User: The target is a tetratricopeptide repeat protein from Gammaproteobacteria.

Target sequence: MDTIIKQAIELRKEAKYQESRDLLATLLDDEKYAAKAHLHIAWSYDNQGKEQQAIEHYVLSLSGVLSSVERFDALFGLASTYRSLGLYAEALSYFEQTK

Starting nanobody, numbered sequentially along the chain: QVQLQESGGGLVQAGGSLRLSCAAAGRTSSIDAVGWFRQAPGKEREFVGTMDLGIGLTYYADSVKGRFIISRDNAKNTVYLQMNSLKPEDTAVYYCAAAKRPSAFSDRYNYWGQGTQVTVSS

Co-folded model of the target and the binder:
Amino acid sequence: MDTIIKQAIELRKEAKYQESRDLLATLLDDEKYAAKAHLHIAWSYDNQGKEQQAIEHYVLSLSGVLSSVERFDALFGLASTYRSLGLYAEALSYFEQTK
Amino acid sequence: QVQLQESGGGLVQAGGSLRLSCAAAGRTSSIDAVGWFRQAPGKEREFVGTMDLGIGLTYYADSVKGRFIISRDNAKNTVYLQMNSLKPEDTAVYYCAAAKRPSAFSDRYNYWGQGTQVTVSS
Repeated sequence: MDTIIKQAIELRKEAKYQESRDLLATLLDDEKYAAKAHLHIAWSYDNQGKEQQAIEHYVLSLSGVLSSVERFDALFGLASTYRSLGLYAEALSYFEQTK
Repeated sequence: QVQLQESGGGLVQAGGSLRLSCAAAGRTSSIDAVGWFRQAPGKEREFVGTMDLGIGLTYYADSVKGRFIISRDNAKNTVYLQMNSLKPEDTAVYYCAAAKRPSAFSDRYNYWGQGTQVTVSS
């Protein structure tokens, strides 16, 4: 499972975003890794400038099991993505949750 | 397509201060965040702090919280790391990094500077 995540990270770094997301999708049925997979899918969409799709996956990741550092990254990433869309009230709400 | 250059490192006595700079050149419209990381000899690279460049909100590692401050000068495409109350354990090569979103995870950053040495003597 961690190997799949590492491979997906490398694919994202190579701008092979759909390949990265396809690999992460294989983890979505595993309760231990689904939230982490959604987080990485959100980051892939964010790198492409597909903010609405990124938001959907940030929200899905936050409904599952994340480490404290992963949860912080999900909240901060979600807030930053809302900011880039000009949705400042939503952005500030999620930034407050990082405290 | 973004080039990052750190500067401002050097030797300082414990309790002293330094300000590091991270100047960005190139297509800076593709980044919305800067992170600072450090690596001491024989240790893994460690997160220091990050800033969302849109609204300036920051997050710091516990080990530096209250002592280090990230700031920016958008006119110069430059981000700063003000390091106060320095300790010998702050000795490291400091790297700035840039990405679309702020993160504590180094693998989220697409662009990296070459690093600047900070040495804190007792």

Expert: All structures and binding outcomes here are computed predictions, not experimental measurements.

User: The first trial is p.Ser103Thr, in the binder's CDR3. What happens?

Expert: The predicted effect is negative, so the starting design remains the reference. Threonine keeps serine's hydrogen bond to target Asp73, and binder Arg101 gains one to the backbone of target Ser80. The contacts don't explain the setback, though the extra methyl may crowd the site.

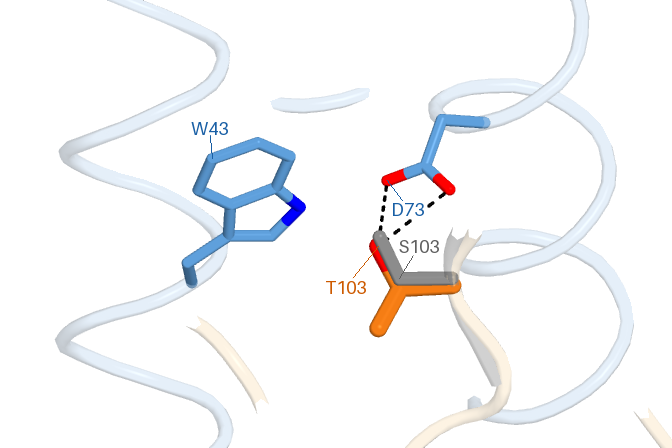
The p.Ser103Thr site near target Trp43 and Asp73, with the old side chain gray, the new one orange and target residues blue. Throughout, dashed lines are the polar contacts of just the one model drawn; the description keeps to bonds found in a majority of the models.

User: What about p.Tyr59Leu, in CDR2?

Expert: The predicted effect is neutral, and the reference stands. Tyrosine packs against target Phe72, whereas leucine lies against target Phe76. One hydrophobic contact seems to substitute for the other.

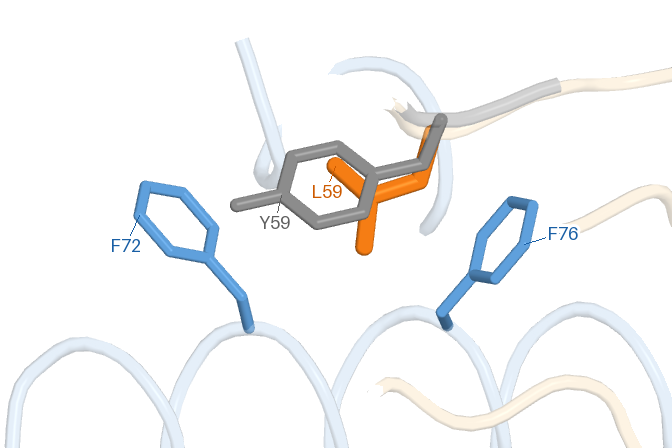
The p.Tyr59Leu site with target Phe72 and Phe76.

User: How does p.Pro102Phe fare in CDR3?

Expert: It is predicted to destabilize the complex greatly and is dropped. Proline rests against target Phe76 and Ser80, while phenylalanine keeps only Phe76. Binder Thr50 and Ile55 also lose their packing, and binder Asp52 its hydrogen bond to target Ser80. The bulky ring probably pushes CDR2 away.

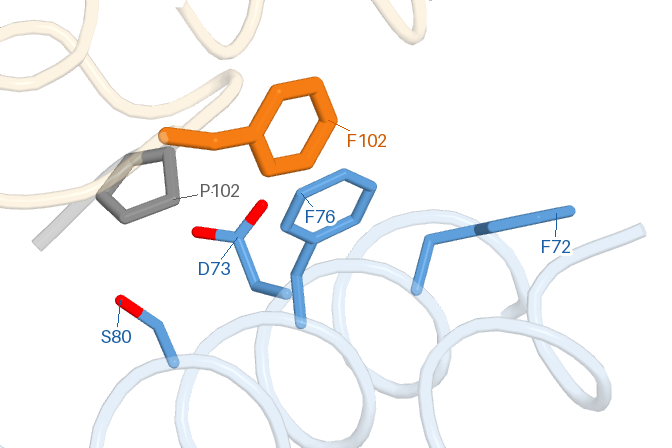
The p.Pro102Phe site with target Phe72, Asp73, Phe76 and Ser80.

User: And p.Asp32Ile, in CDR1?

Expert: Its predicted effect is negative, so aspartate stays. Aspartate forms a salt bridge with target Arg83, whereas isoleucine only grazes target Arg83 and Ser84. Losing the charge pair is the likely cost.

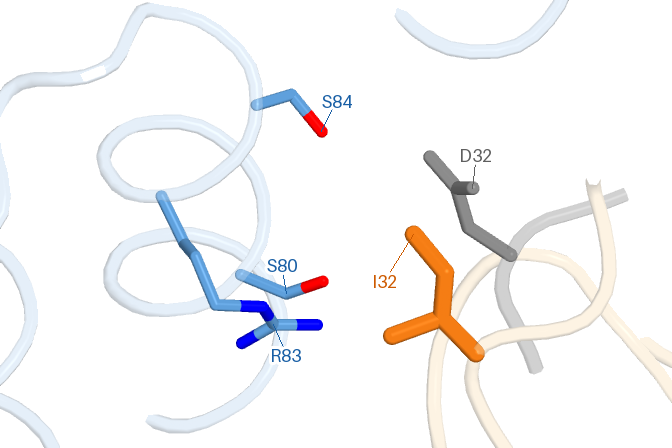
The p.Asp32Ile site with target Ser80, Arg83 and Ser84.

User: What does p.Asp52Ser do in CDR2?

Expert: This edit is predicted to destabilize the complex and is not kept. Aspartate hydrogen-bonds to target Ser80 and pairs with target Arg83. Serine does neither, lying against target Phe76 instead. Binder Asp32 loses its salt bridge too, suggesting that the two acids hold Arg83 together.

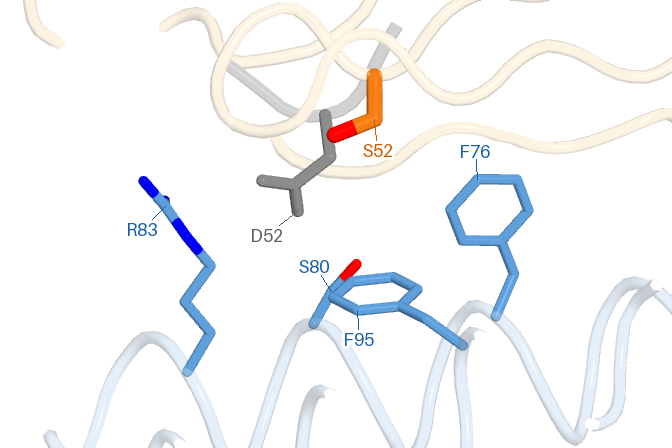
The p.Asp52Ser site with target Phe76, Ser80 and Arg83.

User: What if the edit is p.Asp32Gly?

Expert: The predicted effect is negative, leaving the reference unchanged. Glycine gives up the salt bridge and hardly reaches target Arg83. Binder Lys100 gains a salt bridge to target Glu51, apparently without compensating. As with isoleucine, the missing acid seems to matter.

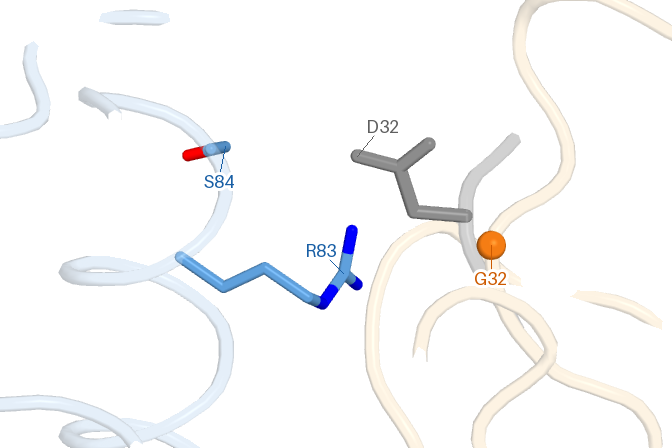
The p.Asp32Gly site with target Arg83 and Ser84.

User: How about p.Asp52Asn?

Expert: A strongly negative effect is predicted, and the edit is discarded. Asparagine resembles aspartate in shape but is uncharged, and it merely brushes target Ser80 and Arg83, forming neither the hydrogen bond nor the salt bridge. Binder Thr50 and Ile55 lose their packing as well. Together with serine, this suggests that polarity cannot replace the charge.

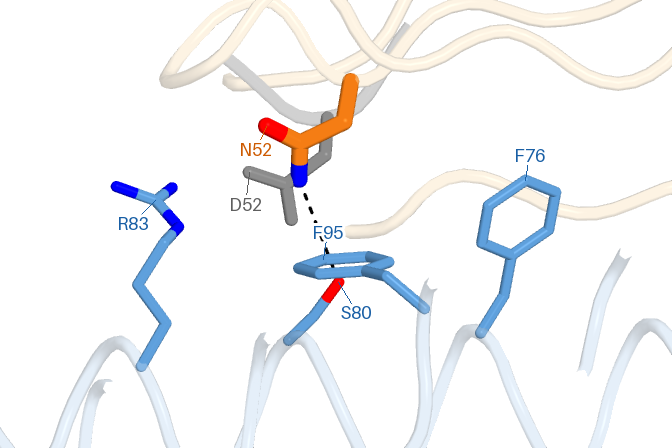
The p.Asp52Asn site with target Ser80, Arg83 and Phe95.

User: What comes of p.Gly54Arg, in CDR2?

Expert: It is predicted to destabilize the complex, so glycine remains. Glycine scarcely contacts target Arg83, while arginine puts a like charge beside it. Binder Asp32 loses its salt bridge, and binder Asp52 its hydrogen bond to target Ser80. Repulsion probably disturbs this polar cluster.

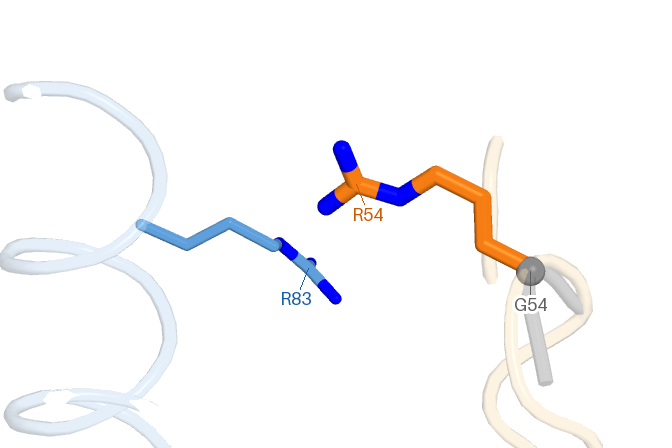
The p.Gly54Arg site near target Arg83, with the old binder laid onto the new pose.

User: And p.Tyr59Met?

Expert: The predicted effect is positive, and this design becomes the reference. Methionine packs against both target Phe72 and Phe76, where tyrosine and leucine each reach just one. Its flexible, nonpolar chain seems well suited to spanning the two rings.

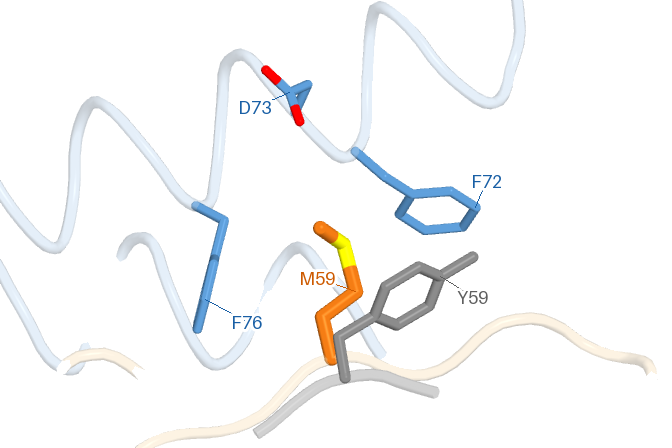
The p.Tyr59Met site with target Phe72 and Phe76.

User: What happens with p.Arg101Ser, in CDR3?

Expert: The complex is predicted to be greatly destabilized, so arginine stays. It forms a salt bridge with target Asp46, hydrogen-bonds to target Thr81 and Ser84, and packs along target Ser80. Serine manages only a hydrogen bond to Asp46, presumably lacking the reach and charge for that network.

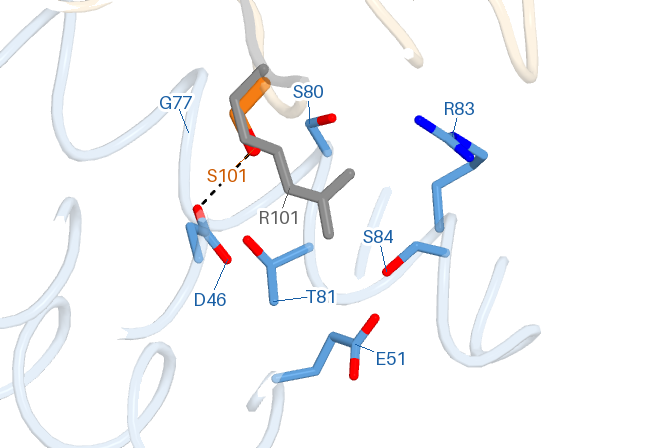
The p.Arg101Ser site with target Asp46, Ser80, Thr81 and Ser84.

User: What about p.Phe105Asn, in the same loop?

Expert: It is predicted to stabilize the complex and is carried forward. Phenylalanine lies against target Trp43, Val69, Glu70 and Asp73, while asparagine keeps only Trp43. Binder Lys100 gains packing against target Asp46 and Asn47, but binder Asp107 loses a salt bridge to target Arg12. These contacts don't readily explain the gain, though a small polar residue may suit the acidic surroundings better.

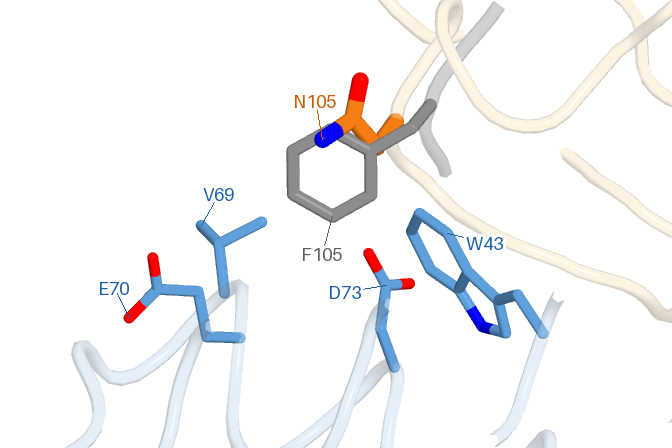
The p.Phe105Asn site with target Trp43, Val69, Glu70 and Asp73.

User: How does p.Pro102Tyr do?

Expert: Its predicted effect is strongly negative, and the reference holds. Tyrosine keeps proline's contact with target Phe76 but not with target Ser80. Hydrogen bonds from binder Asp52 to target Ser80 and from binder Arg101 to target Thr81 disappear. Like phenylalanine, it seems too large here.

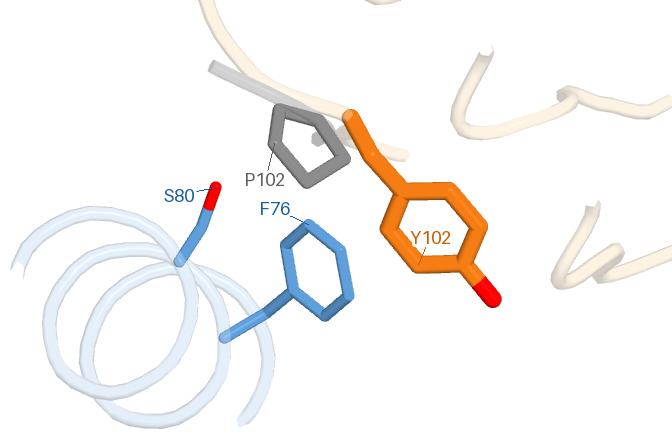
The p.Pro102Tyr site with target Phe76 and Ser80.

User: And p.Arg101Ile?

Expert: This is predicted to destabilize the complex severely and is dropped. No reliable pose emerges, so the new contacts are unknown. Isoleucine's side chain cannot supply arginine's salt bridge to target Asp46 or its hydrogen bonds, which plausibly accounts for the result.

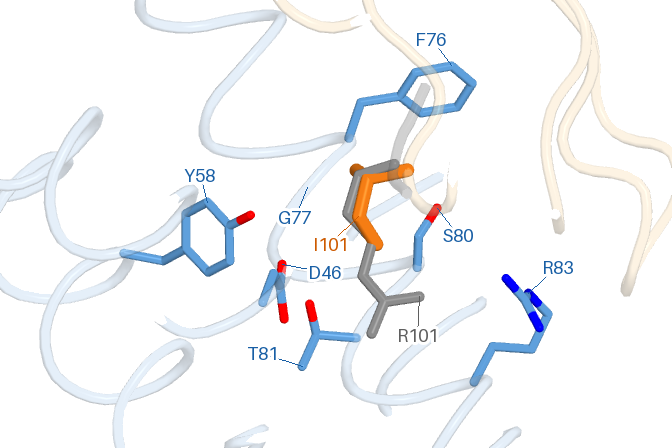
The p.Arg101Ile site with target Asp46, Ser80 and Thr81.

User: What does p.Ser103His do?

Expert: The predicted effect is very negative, so serine remains. Serine hydrogen-bonds to target Asp73, but with histidine the binder cannot be placed with confidence. Since threonine also does worse, space here is probably tight.

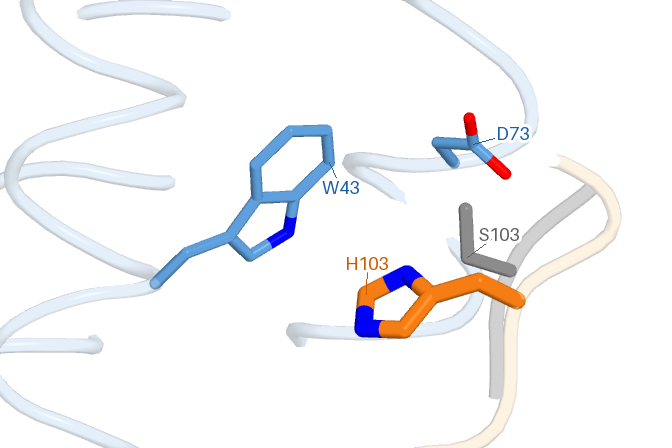
The p.Ser103His site with target Trp43 and Asp73.

User: How about p.Leu57Ile, in CDR2?

Expert: Essentially no change is predicted, and the reference keeps leucine. Both residues pack against target Phe76 and Phe95. Isoleucine loses target Leu92, while binder Asp52 and Ile55 pick up contact with Phe95, so the changes may cancel out.

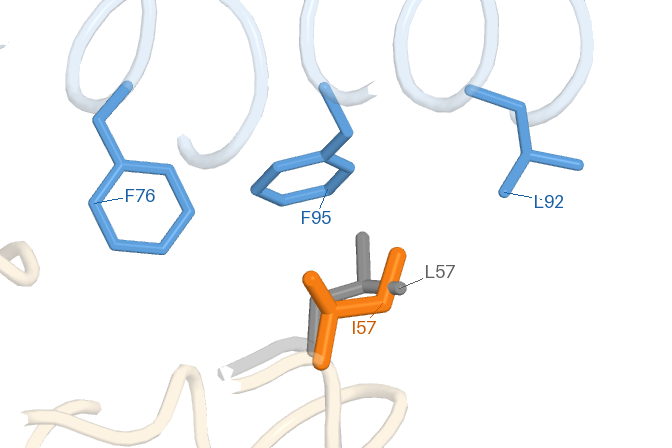
The p.Leu57Ile site with target Phe76, Leu92 and Phe95.

User: What is the outcome of p.Pro102Leu?

Expert: It is predicted to destabilize the complex greatly and is set aside. Proline's fit against target Phe76 and Ser80 gives way to an uncertain pose. Every replacement tried is both larger and less constrained, so proline's compactness, its stiffening of the loop, or both may matter.

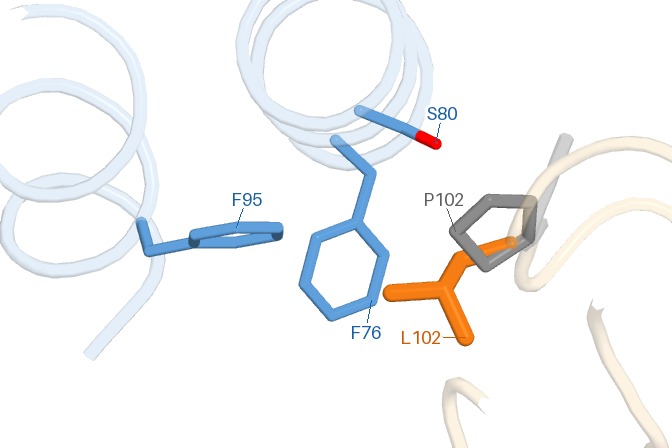
The p.Pro102Leu site with target Phe76, Ser80 and Phe95.

User: And p.Asn110Gln, in CDR3?

Expert: The predicted effect is neutral, so the reference is unchanged. Asparagine rests against target Lys13, while the longer glutamine hydrogen-bonds to that residue's backbone. Either amide appears acceptable.

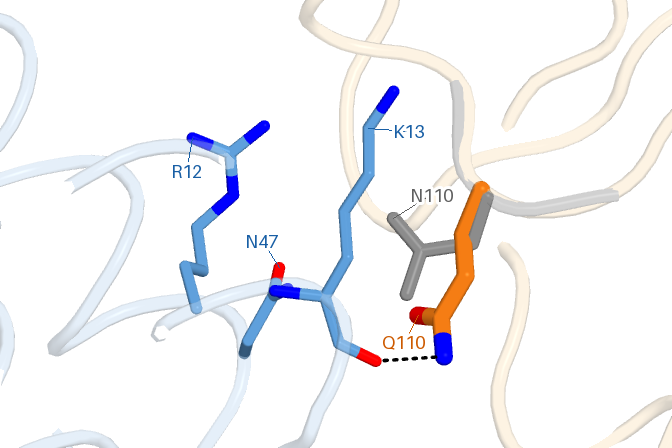
The p.Asn110Gln site with target Arg12, Lys13 and Asn47.

User: What happens with p.Ile55Met, in CDR2?

Expert: The edit is predicted to stabilize the complex and joins the reference. Isoleucine packs only against target Arg83. Methionine keeps that contact and extends to target Tyr88 and Leu92, while binder Asp52 gains packing against target Phe76. The longer chain probably helps by covering more hydrophobic surface.

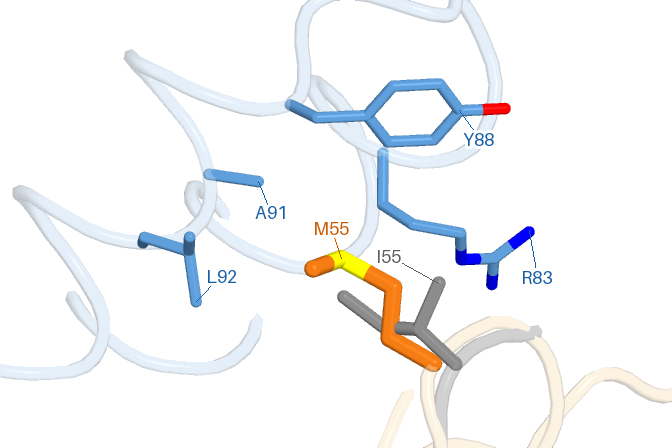
The p.Ile55Met site with target Arg83, Tyr88 and Leu92.

User: What about p.Ser103Ala?

Expert: Its predicted effect is positive, making this the new reference. Alanine packs against target Asp73 in place of serine's hydrogen bond. The backbone of binder Asn105 now bonds to Asp73, although binder Arg101 loses its hydrogen bond to target Ser84. Alongside threonine and histidine, this suggests that small size matters more than a hydroxyl.

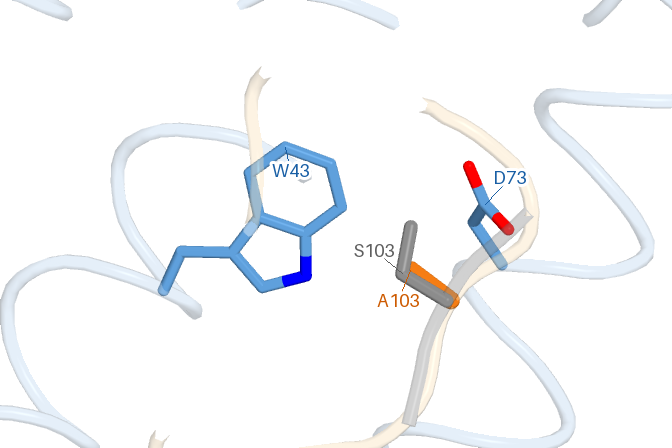
The p.Ser103Ala site with target Trp43 and Asp73.

User: Which design is best overall?

Expert: The one carrying p.Ile55Met, p.Tyr59Met, p.Ser103Ala and p.Phe105Asn. It is predicted to form a far more stable complex than the starting design, with a confidently modelled interface.

Its sequence: QVQLQESGGGLVQAGGSLRLSCAAAGRTSSIDAVGWFRQAPGKEREFVGTMDLGMGLTMYADSVKGRFIISRDNAKNTVYLQMNSLKPEDTAVYYCAAAKRPAANSDRYNYWGQGTQVTVSS

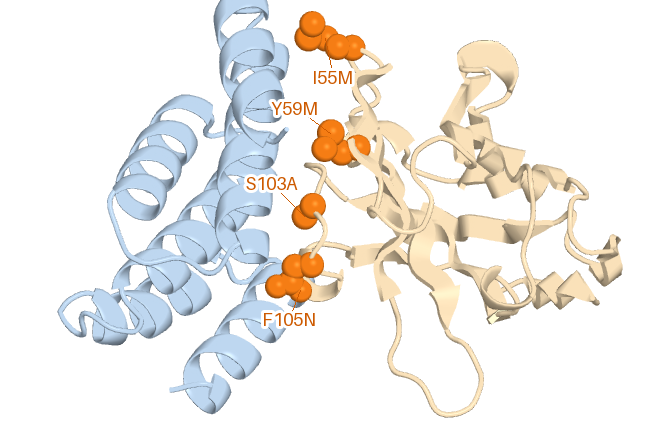
The whole final complex, with the target pale blue, the binder pale orange and side chains that differ from the start as orange spheres.

User: What does this target want from a binder?

Expert: The predictions favor keeping the charged anchors: binder Asp32 and Asp52 paired with target Arg83, and binder Arg101 reaching target Asp46 and Thr81. They also favor nonpolar side chains across target Phe72, Phe76, Tyr88, Leu92 and Phe95, with methionine at binder positions 55 and 59, and leucine or isoleucine at 57.

In CDR3 they favor compact residues: Pro102 against target Phe76 and Ser80, then Ala103 and Asn105 beside target Asp73, which takes hydrogen bonds from the loop's backbone. They argue against removing the anchoring charges, placing arginine at binder position 54 next to target Arg83, or adding bulk at binder positions 102 and 103.